# Shaping a nanobody against a ribosomal subunit interface protein

An arginine sits on a β-strand of the ribosomal subunit interface protein from Actinomycetota, just after a valine and an isoleucine. Such a residue can offer a partner a charged tip, a long aliphatic stem and backbone hydrogen bonds.

The target sequence is: MEVRVHARHVAVPPELRAMAEQKLEAIARLLPPDATADVEFSEERNPRIAASHIAEITIIVRGKVIRARAAESEFRDAMIHAVRNVRQEASDLHHRRRAHPHRGLKTA

The starting nanobody is: QVQLQESGGGLVQAGGSLRLSCAASGTTLSDNVAGWYRQAPGKEREFVAAITSTGLTAYADSVKGRFTISRDNAKNTVYLQMNSLKPEDTAVYYCAVWVPRGPGTDLEPYWGQGTQVTVSS

Folding the sequences together gives this model.
Amino acid sequence: MEVRVHARHVAVPPELRAMAEQKLEAIARLLPPDATADVEFSEERNPRIAASHIAEITIIVRGKVIRARAAESEFRDAMIHAVRNVRQEASDLHHRRRAHPHRGLKTA
Amino acid sequence: QVQLQESGGGLVQAGGSLRLSCAASGTTLSDNVAGWYRQAPGKEREFVAAITSTGLTAYADSVKGRFTISRDNAKNTVYLQMNSLKPEDTAVYYCAVWVPRGPGTDLEPYWGQGTQVTVSS
């Protein structure tokens, strides 16, 4: 699975980038090999919003877009929560594929 | 509030080319995942291509090497360049945009109205 990590007008420490890549590689084992993953870190500018650190994960696989967004007080926590959400969806997809191997992902 | 307007469909002979456009309002496409789906009569809507906010692209196997998705941020528009068209590509093509609605997983895109592509042999 190709993984890309991007920061939108914020600094991303090398440790956080490496952690994101490692966690998404673990998810890749639940997905077809042609899946692609994108991680974007950004910051909420509205001062009324306390959870200002945003992680957004997009996985594109066989006609399905899995997108999870988490906002927390720290990027690490936001990334962990976003990864948990996409891992759950990837696991659900993997189990459906084992039950119906000749069917692809459902689309809208 | 989000609205998507497809254009560029039409009748073309096999081997020809078309470029589809999807203009968005009510959202900024550069911040979002955008994609193209298609639906032939009597078939389910199927994935064609998608582009992420960072420019990462993905394609259905049936269109790889022939179709290219791209985005023009200044025009808030996503494109599908379709080359080497085949009669099997005949379908209504729909633009899709995944706009965040809050924390959590967002699996439902906004859809355009569709544009017909007809490829004659």

All structures and outcomes here come from prediction, and none from measurement. Each trial mutates the working design, meaning the best binder so far, and is compared with it.

## Trial 1: D106N

The binder's D106 lies in CDR3 and has no assignable contacts, because the starting nanobody cannot be placed reliably. With asparagine, computed binding goes up, and the mutation is kept. N106 pairs backbone to backbone with target R67. That bond needs no particular side chain, so the benefit may be indirect.

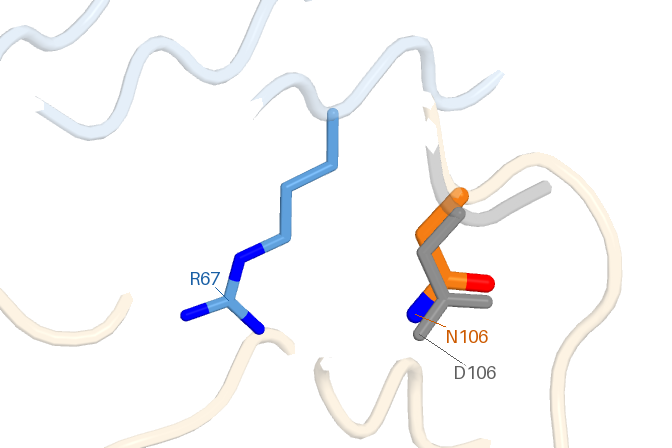
D106N beside target R67, with the old side chain gray, the new one orange and target residues blue. Throughout, dashed lines are the polar contacts of just the one model drawn; the text follows the consensus of the predictions, so the two can differ.

## Trial 2: P103E+T105E

In CDR3, P103 grazes target R69, while T105 rests against target A68 and N85. The double glutamate ranks lower and is dropped. No reliable pose remains; a charge may suit the threonine's niche poorly, but either mutation could be responsible.

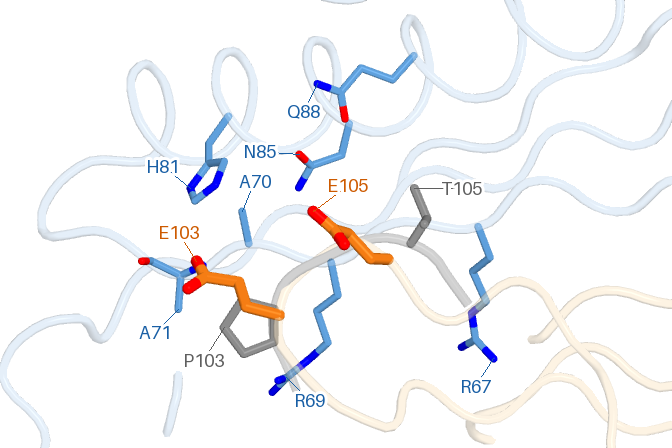
P103E+T105E near target R67, R69 and N85.

## Trial 3: N106E

N106 holds target R67 through its main chain. Glutamate leaves predicted affinity essentially unchanged, so asparagine stays. The backbone bond survives, suggesting that it tolerates different side chains, although binder S30 loses target R8 and binder T105 loses target N85.

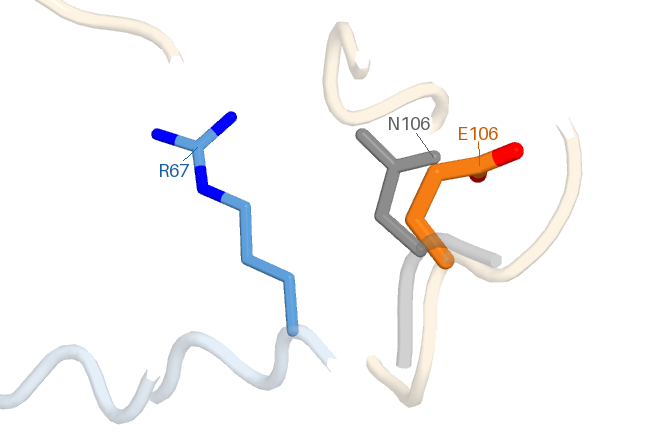
N106E beside target R67.

## Trial 4: S30Y+W98L

S30 in CDR1 makes a backbone hydrogen bond to target R8. W98 in CDR3 makes one to target R67 and lies against target V65. Predicted affinity falls, and the pair is discarded. The binder no longer docks convincingly, perhaps for want of the broad indole, though the tyrosine could also be at fault.

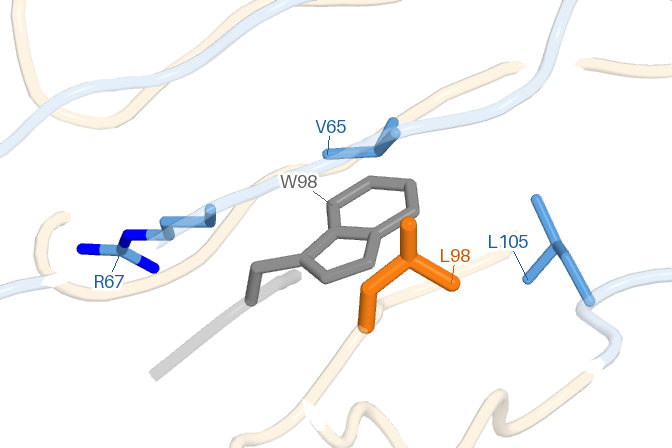
W98L near target V65 and R67.

## Trial 5: P100Q

P100 in CDR3 sits against target R67 and R69. Glutamine is predicted to boost binding and joins the working design. Q100 contacts target E56 and R69, while binder S53 loses a hydrogen bond to target E40. The longer side chain plausibly helps by reaching another strand.

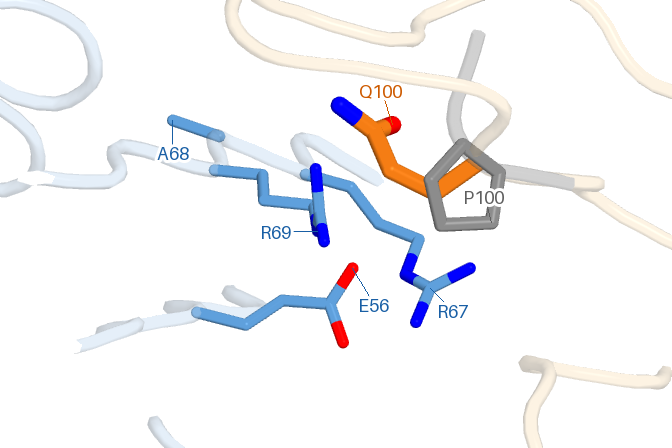
P100Q among target E56, R67, A68 and R69.

## Trial 6: G102D+G104N

Both CDR3 glycines face target R69: G102 brushes it, and G104 pairs with its backbone. Computed binding goes down sharply, and the glycines stay. The variant has no dependable pose. Side chains may crowd this turn or disfavor backbone angles that glycine adopts easily.

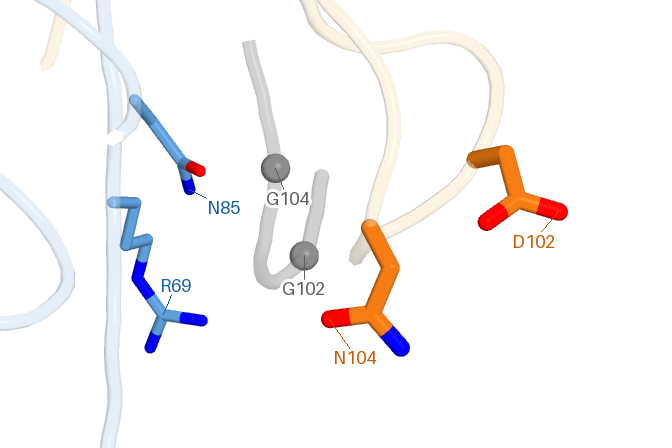
G102D+G104N laid onto the earlier design's pose, near target R69 and N85.

## Trial 7: T54N+G55Y

In CDR2, T54 hydrogen-bonds to target D38, bonds through its backbone to target R4, and lies against target H6, D38 and E40. G55 only skims that arginine. The variant ranks about level and is not adopted. N54 trades the E40 contact for a hydrogen bond to H6, and binder T52 gains target T58. Y55 hardly engages, which may explain why its bulk is tolerated.

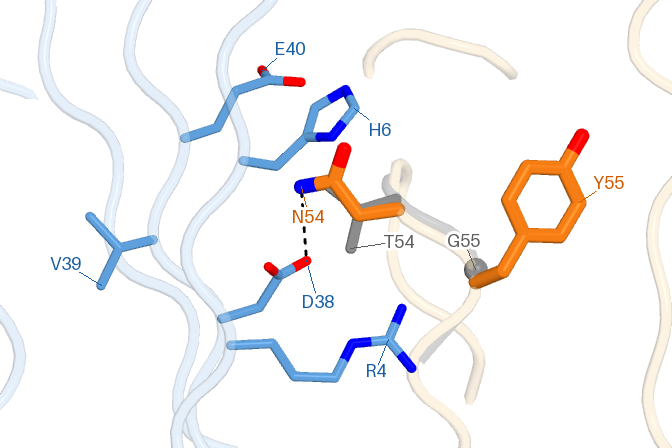
T54N+G55Y beside target R4, H6, D38 and E40.

## Trial 8: T54V+G102P

T54 hydrogen-bonds to target R4 and D38, and G102 lightly touches target R69. Predicted affinity decreases greatly, so neither mutation is kept. No credible pose emerges. Valine lacks threonine's hydroxyl and proline constrains the loop, and either change might unseat the binder.

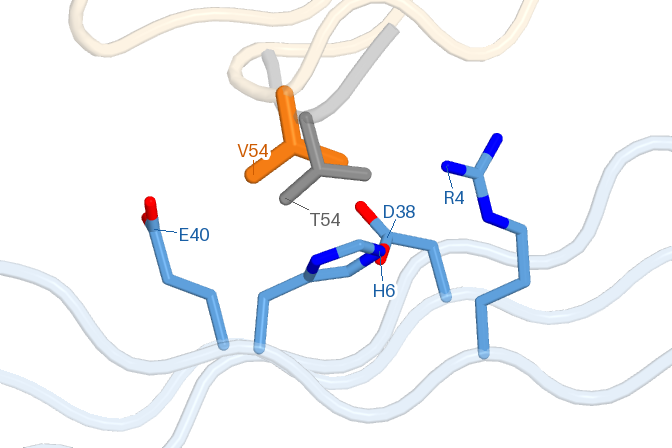
T54V near target R4, H6, D38 and E40.

## Trial 9: G55A+G104D

G55 is at the fringe of target R4, whereas G104 bonds to the main chain of target R69. This pair ranks far lower and is set aside, with no trustworthy placement. Since position 55 accepts tyrosine in trial 7, the aspartate at 104 is the likelier cause.

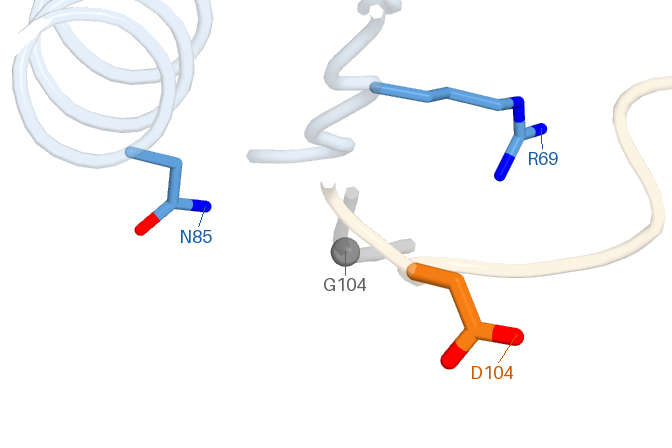
G104D near target R69 and N85.

## Trial 10: Q100F+P103G

Q100 lies against target E56 and R69, and P103 just reaches the latter. Predicted affinity rises, and both mutations carry forward. F100 spreads across target E56, R67, A68 and R69, while G103 has no lasting contact. An aromatic face suits arginine side chains, and glycine may relax the turn, but their contributions cannot be separated.

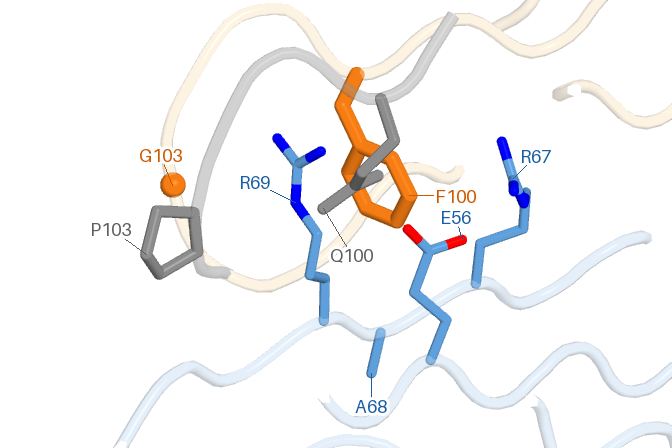
Q100F+P103G with target E56, R67, A68 and R69.

## Trial 11: T105S

T105 now leans on N85 and E89 in the target's helix. Serine is predicted to diminish binding, so threonine stays. S105 merely grazes target R67 and A68, which suggests that threonine's methyl group supports the helix contact.

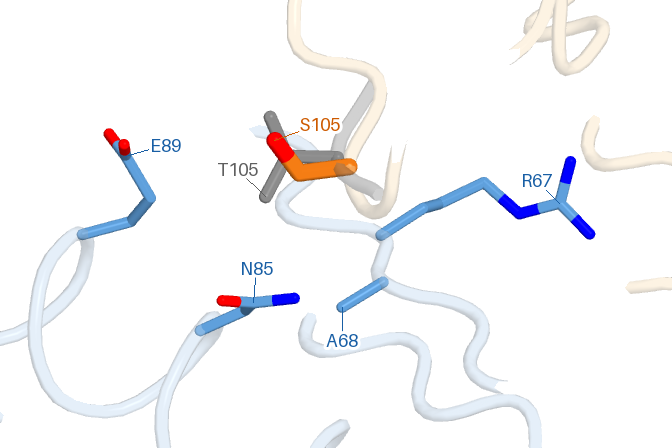
T105S among target R67, A68, N85 and E89.

## Trial 12: T54S+A58K

In CDR2, T54 engages target R4, H6 and D38, while A58 touches target I60. Computed binding goes up, and the working design takes both mutations. S54 preserves the hydrogen bonds to R4 and D38. K58 keeps I60 and adds hydrogen bonds to target T36 and the backbone of target D34, and the binder's framework Y37 settles against target G63. Lysine's reach is an attractive explanation, although it is not tested alone.

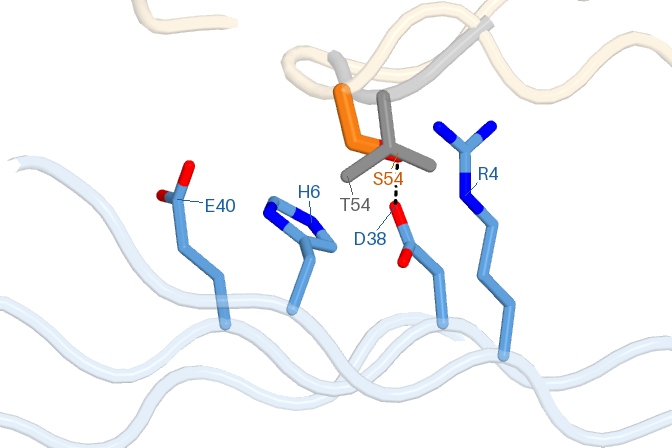
T54S beside target R4, H6, D38 and E40.

## Trial 13: S54N+L107N

S54 meets target R4, H6 and D38, and L107 in CDR3 nestles against target I66 and E89. Predicted affinity decreases, leaving the working design as it is. N54 keeps serine's contacts, but N107 exchanges its packing for a hydrogen bond to E89, and binder Y37 no longer lies against target G63. Because asparagine at 54 is tolerated in trial 7, losing the hydrophobic leucine probably matters more.

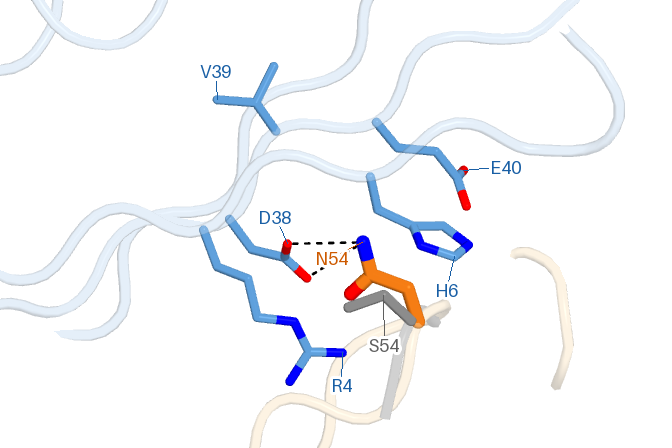
S54N beside target R4, H6, D38 and E40.

## Trial 14: S54Q+G104Y

S54 hydrogen-bonds to target R4 and D38, and G104 to the backbone of target R69. Predicted affinity falls steeply, and the pair is rejected. The complex cannot be modelled with confidence. A bulky ring at 104 fits the earlier trouble there, though glutamine may also be too long for position 54.

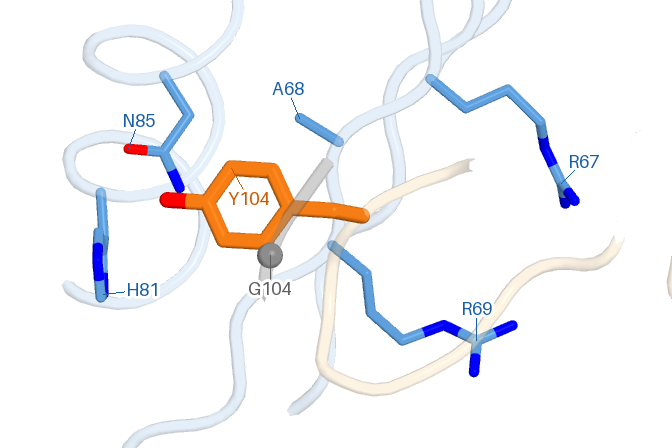
G104Y laid onto the earlier design's pose, near target A68, R69, H81 and N85.

## Trial 15: D31G+G104A

D31 in CDR1 forms a salt bridge with target R8 and a backbone bond to target R67, while G104 pairs with target R69. The variant ranks lower and is not kept. G31 retains only the backbone bond, and A104 leaves R69 for target A68 and N85.

Binder T105 and L107 gain backbone pairing with target R67 and V65, respectively, and binder S53 also bonds to R67, but binder V33 and W98 lose their hold on that arginine. The loop appears to shift, and the missing salt bridge may add to the cost.

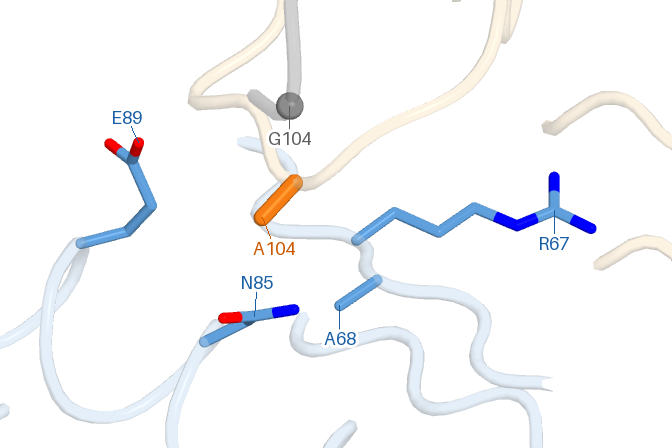
G104A near target R67, A68, N85 and E89, with the old binder laid onto the new pose.

## Trial 16: W98V+T105E

W98 covers target V65 and bonds through its backbone to target R67, while T105 touches target N85. Computed binding goes down markedly, and both mutations are dropped. V98 keeps those partners, but E105 leaves the helix. Binder N106 loses its backbone bond to R67, and binder L107 loses target I66 and E89. This end of CDR3 seems to peel away, through either mutation or both.

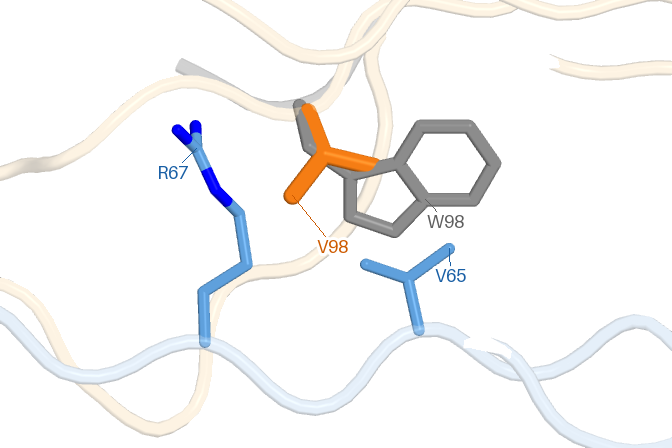
W98V beside target V65 and R67.

## Trial 17: T105S

Serine is tried again, now alongside S54 and K58, in place of a threonine that rests on target N85. It ranks lower, and T105 remains. S105 makes only glancing contact with target R67, A68 and E89, again pointing to the missing methyl.

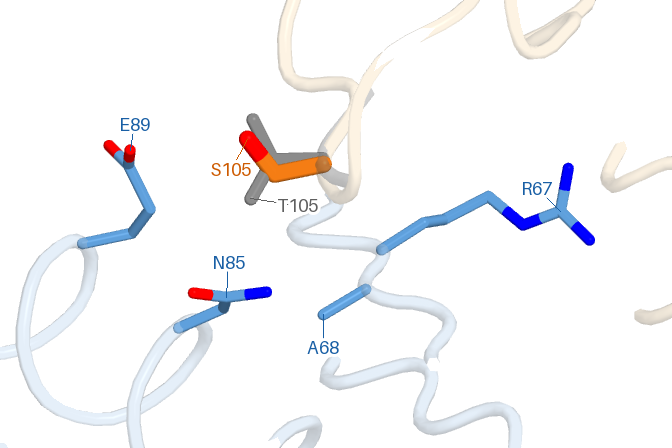
T105S with target R67, A68, N85 and E89.

## Trial 18: T52V+F100Y

T52 in CDR2 touches and hydrogen-bonds to target D38, while F100 lies over target R67, A68 and R69. The pair is predicted to diminish binding substantially and is discarded. V52 contacts target D38 and T58 without the hydrogen bond, and binder L56 loses target T36. Y100 keeps its packing and adds hydrogen bonds to R67 and the R69 backbone. Depriving the aspartate of a polar partner is the more obvious cost, but a penalty from tyrosine cannot be excluded.

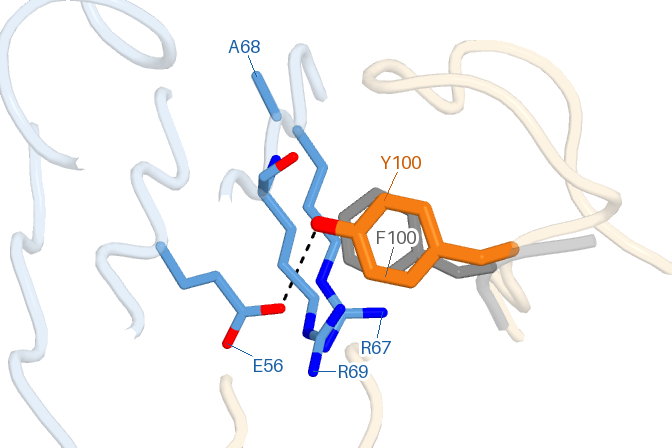
F100Y among target E56, R67, A68 and R69.

## Trial 19: V33Q+F100E

V33 in CDR1 fits against target T58, V65 and R67, and F100 covers target R67 through R69. Predicted affinity falls a long way, and the working design stands. No convincing pose is found. Both mutations replace nonpolar packing with polar groups, and any attraction between glutamate and the arginines apparently fails to compensate.

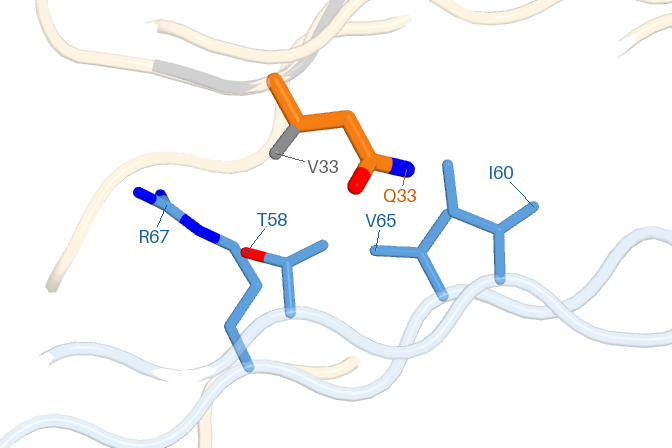
V33Q laid onto the earlier design's pose, near target T58, I60, V65 and R67.

## T54S+A58K+P100F+P103G+D106N

The best design carries these five mutations and ranks far higher than the start, although its modelled interface is only moderately confident.

Its sequence is: QVQLQESGGGLVQAGGSLRLSCAASGTTLSDNVAGWYRQAPGKEREFVAAITSSGLTKYADSVKGRFTISRDNAKNTVYLQMNSLKPEDTAVYYCAVWVFRGGGTNLEPYWGQGTQVTVSS

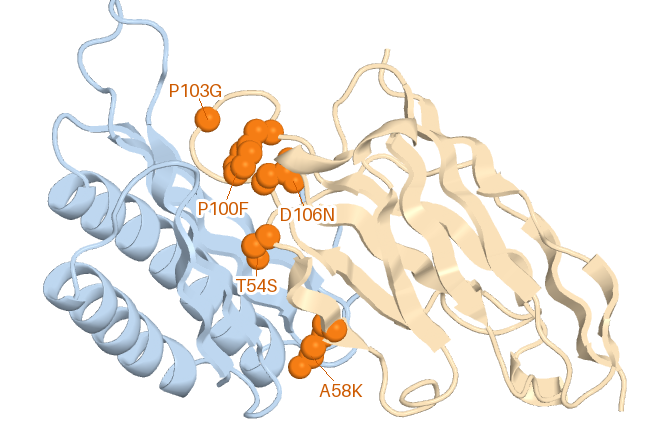
The whole final complex, with the target pale blue, the binder pale orange and side chains that differ from the start as orange spheres.

## What this target wants from a binder

The predictions favor a binder built around target R67 and its strand. Binder G104 and N106 pair with the strand's backbone, D31, N32 and W98 hydrogen-bond to R67, and V33, W98 and F100 supply nonpolar cover. Glycine is preferred at 104, and phenylalanine at 100 in company with G103. Toward the target's helix, the models favor threonine at 105 and a hydrophobic leucine at 107.

Across the sheet, the favored chemistry is more polar. Small hydroxyl residues at binder positions 52 and 54 serve target D38, lysine at 58 reaches target D34 and T36, and binder D31 pairs with target R8. The framework aromatics Y37 and F47 lie against target G63.

The clearest things to avoid are any side chain at binder position 104 and serine or glutamate at 105. Paired mutations also argue, less directly, against shrinking W98, replacing G102, removing the hydrogen-bond donors facing target D38, or making positions 33 and 107 polar. Despite the target's arginines, no variant that adds an acidic residue to CDR3 raises predicted affinity.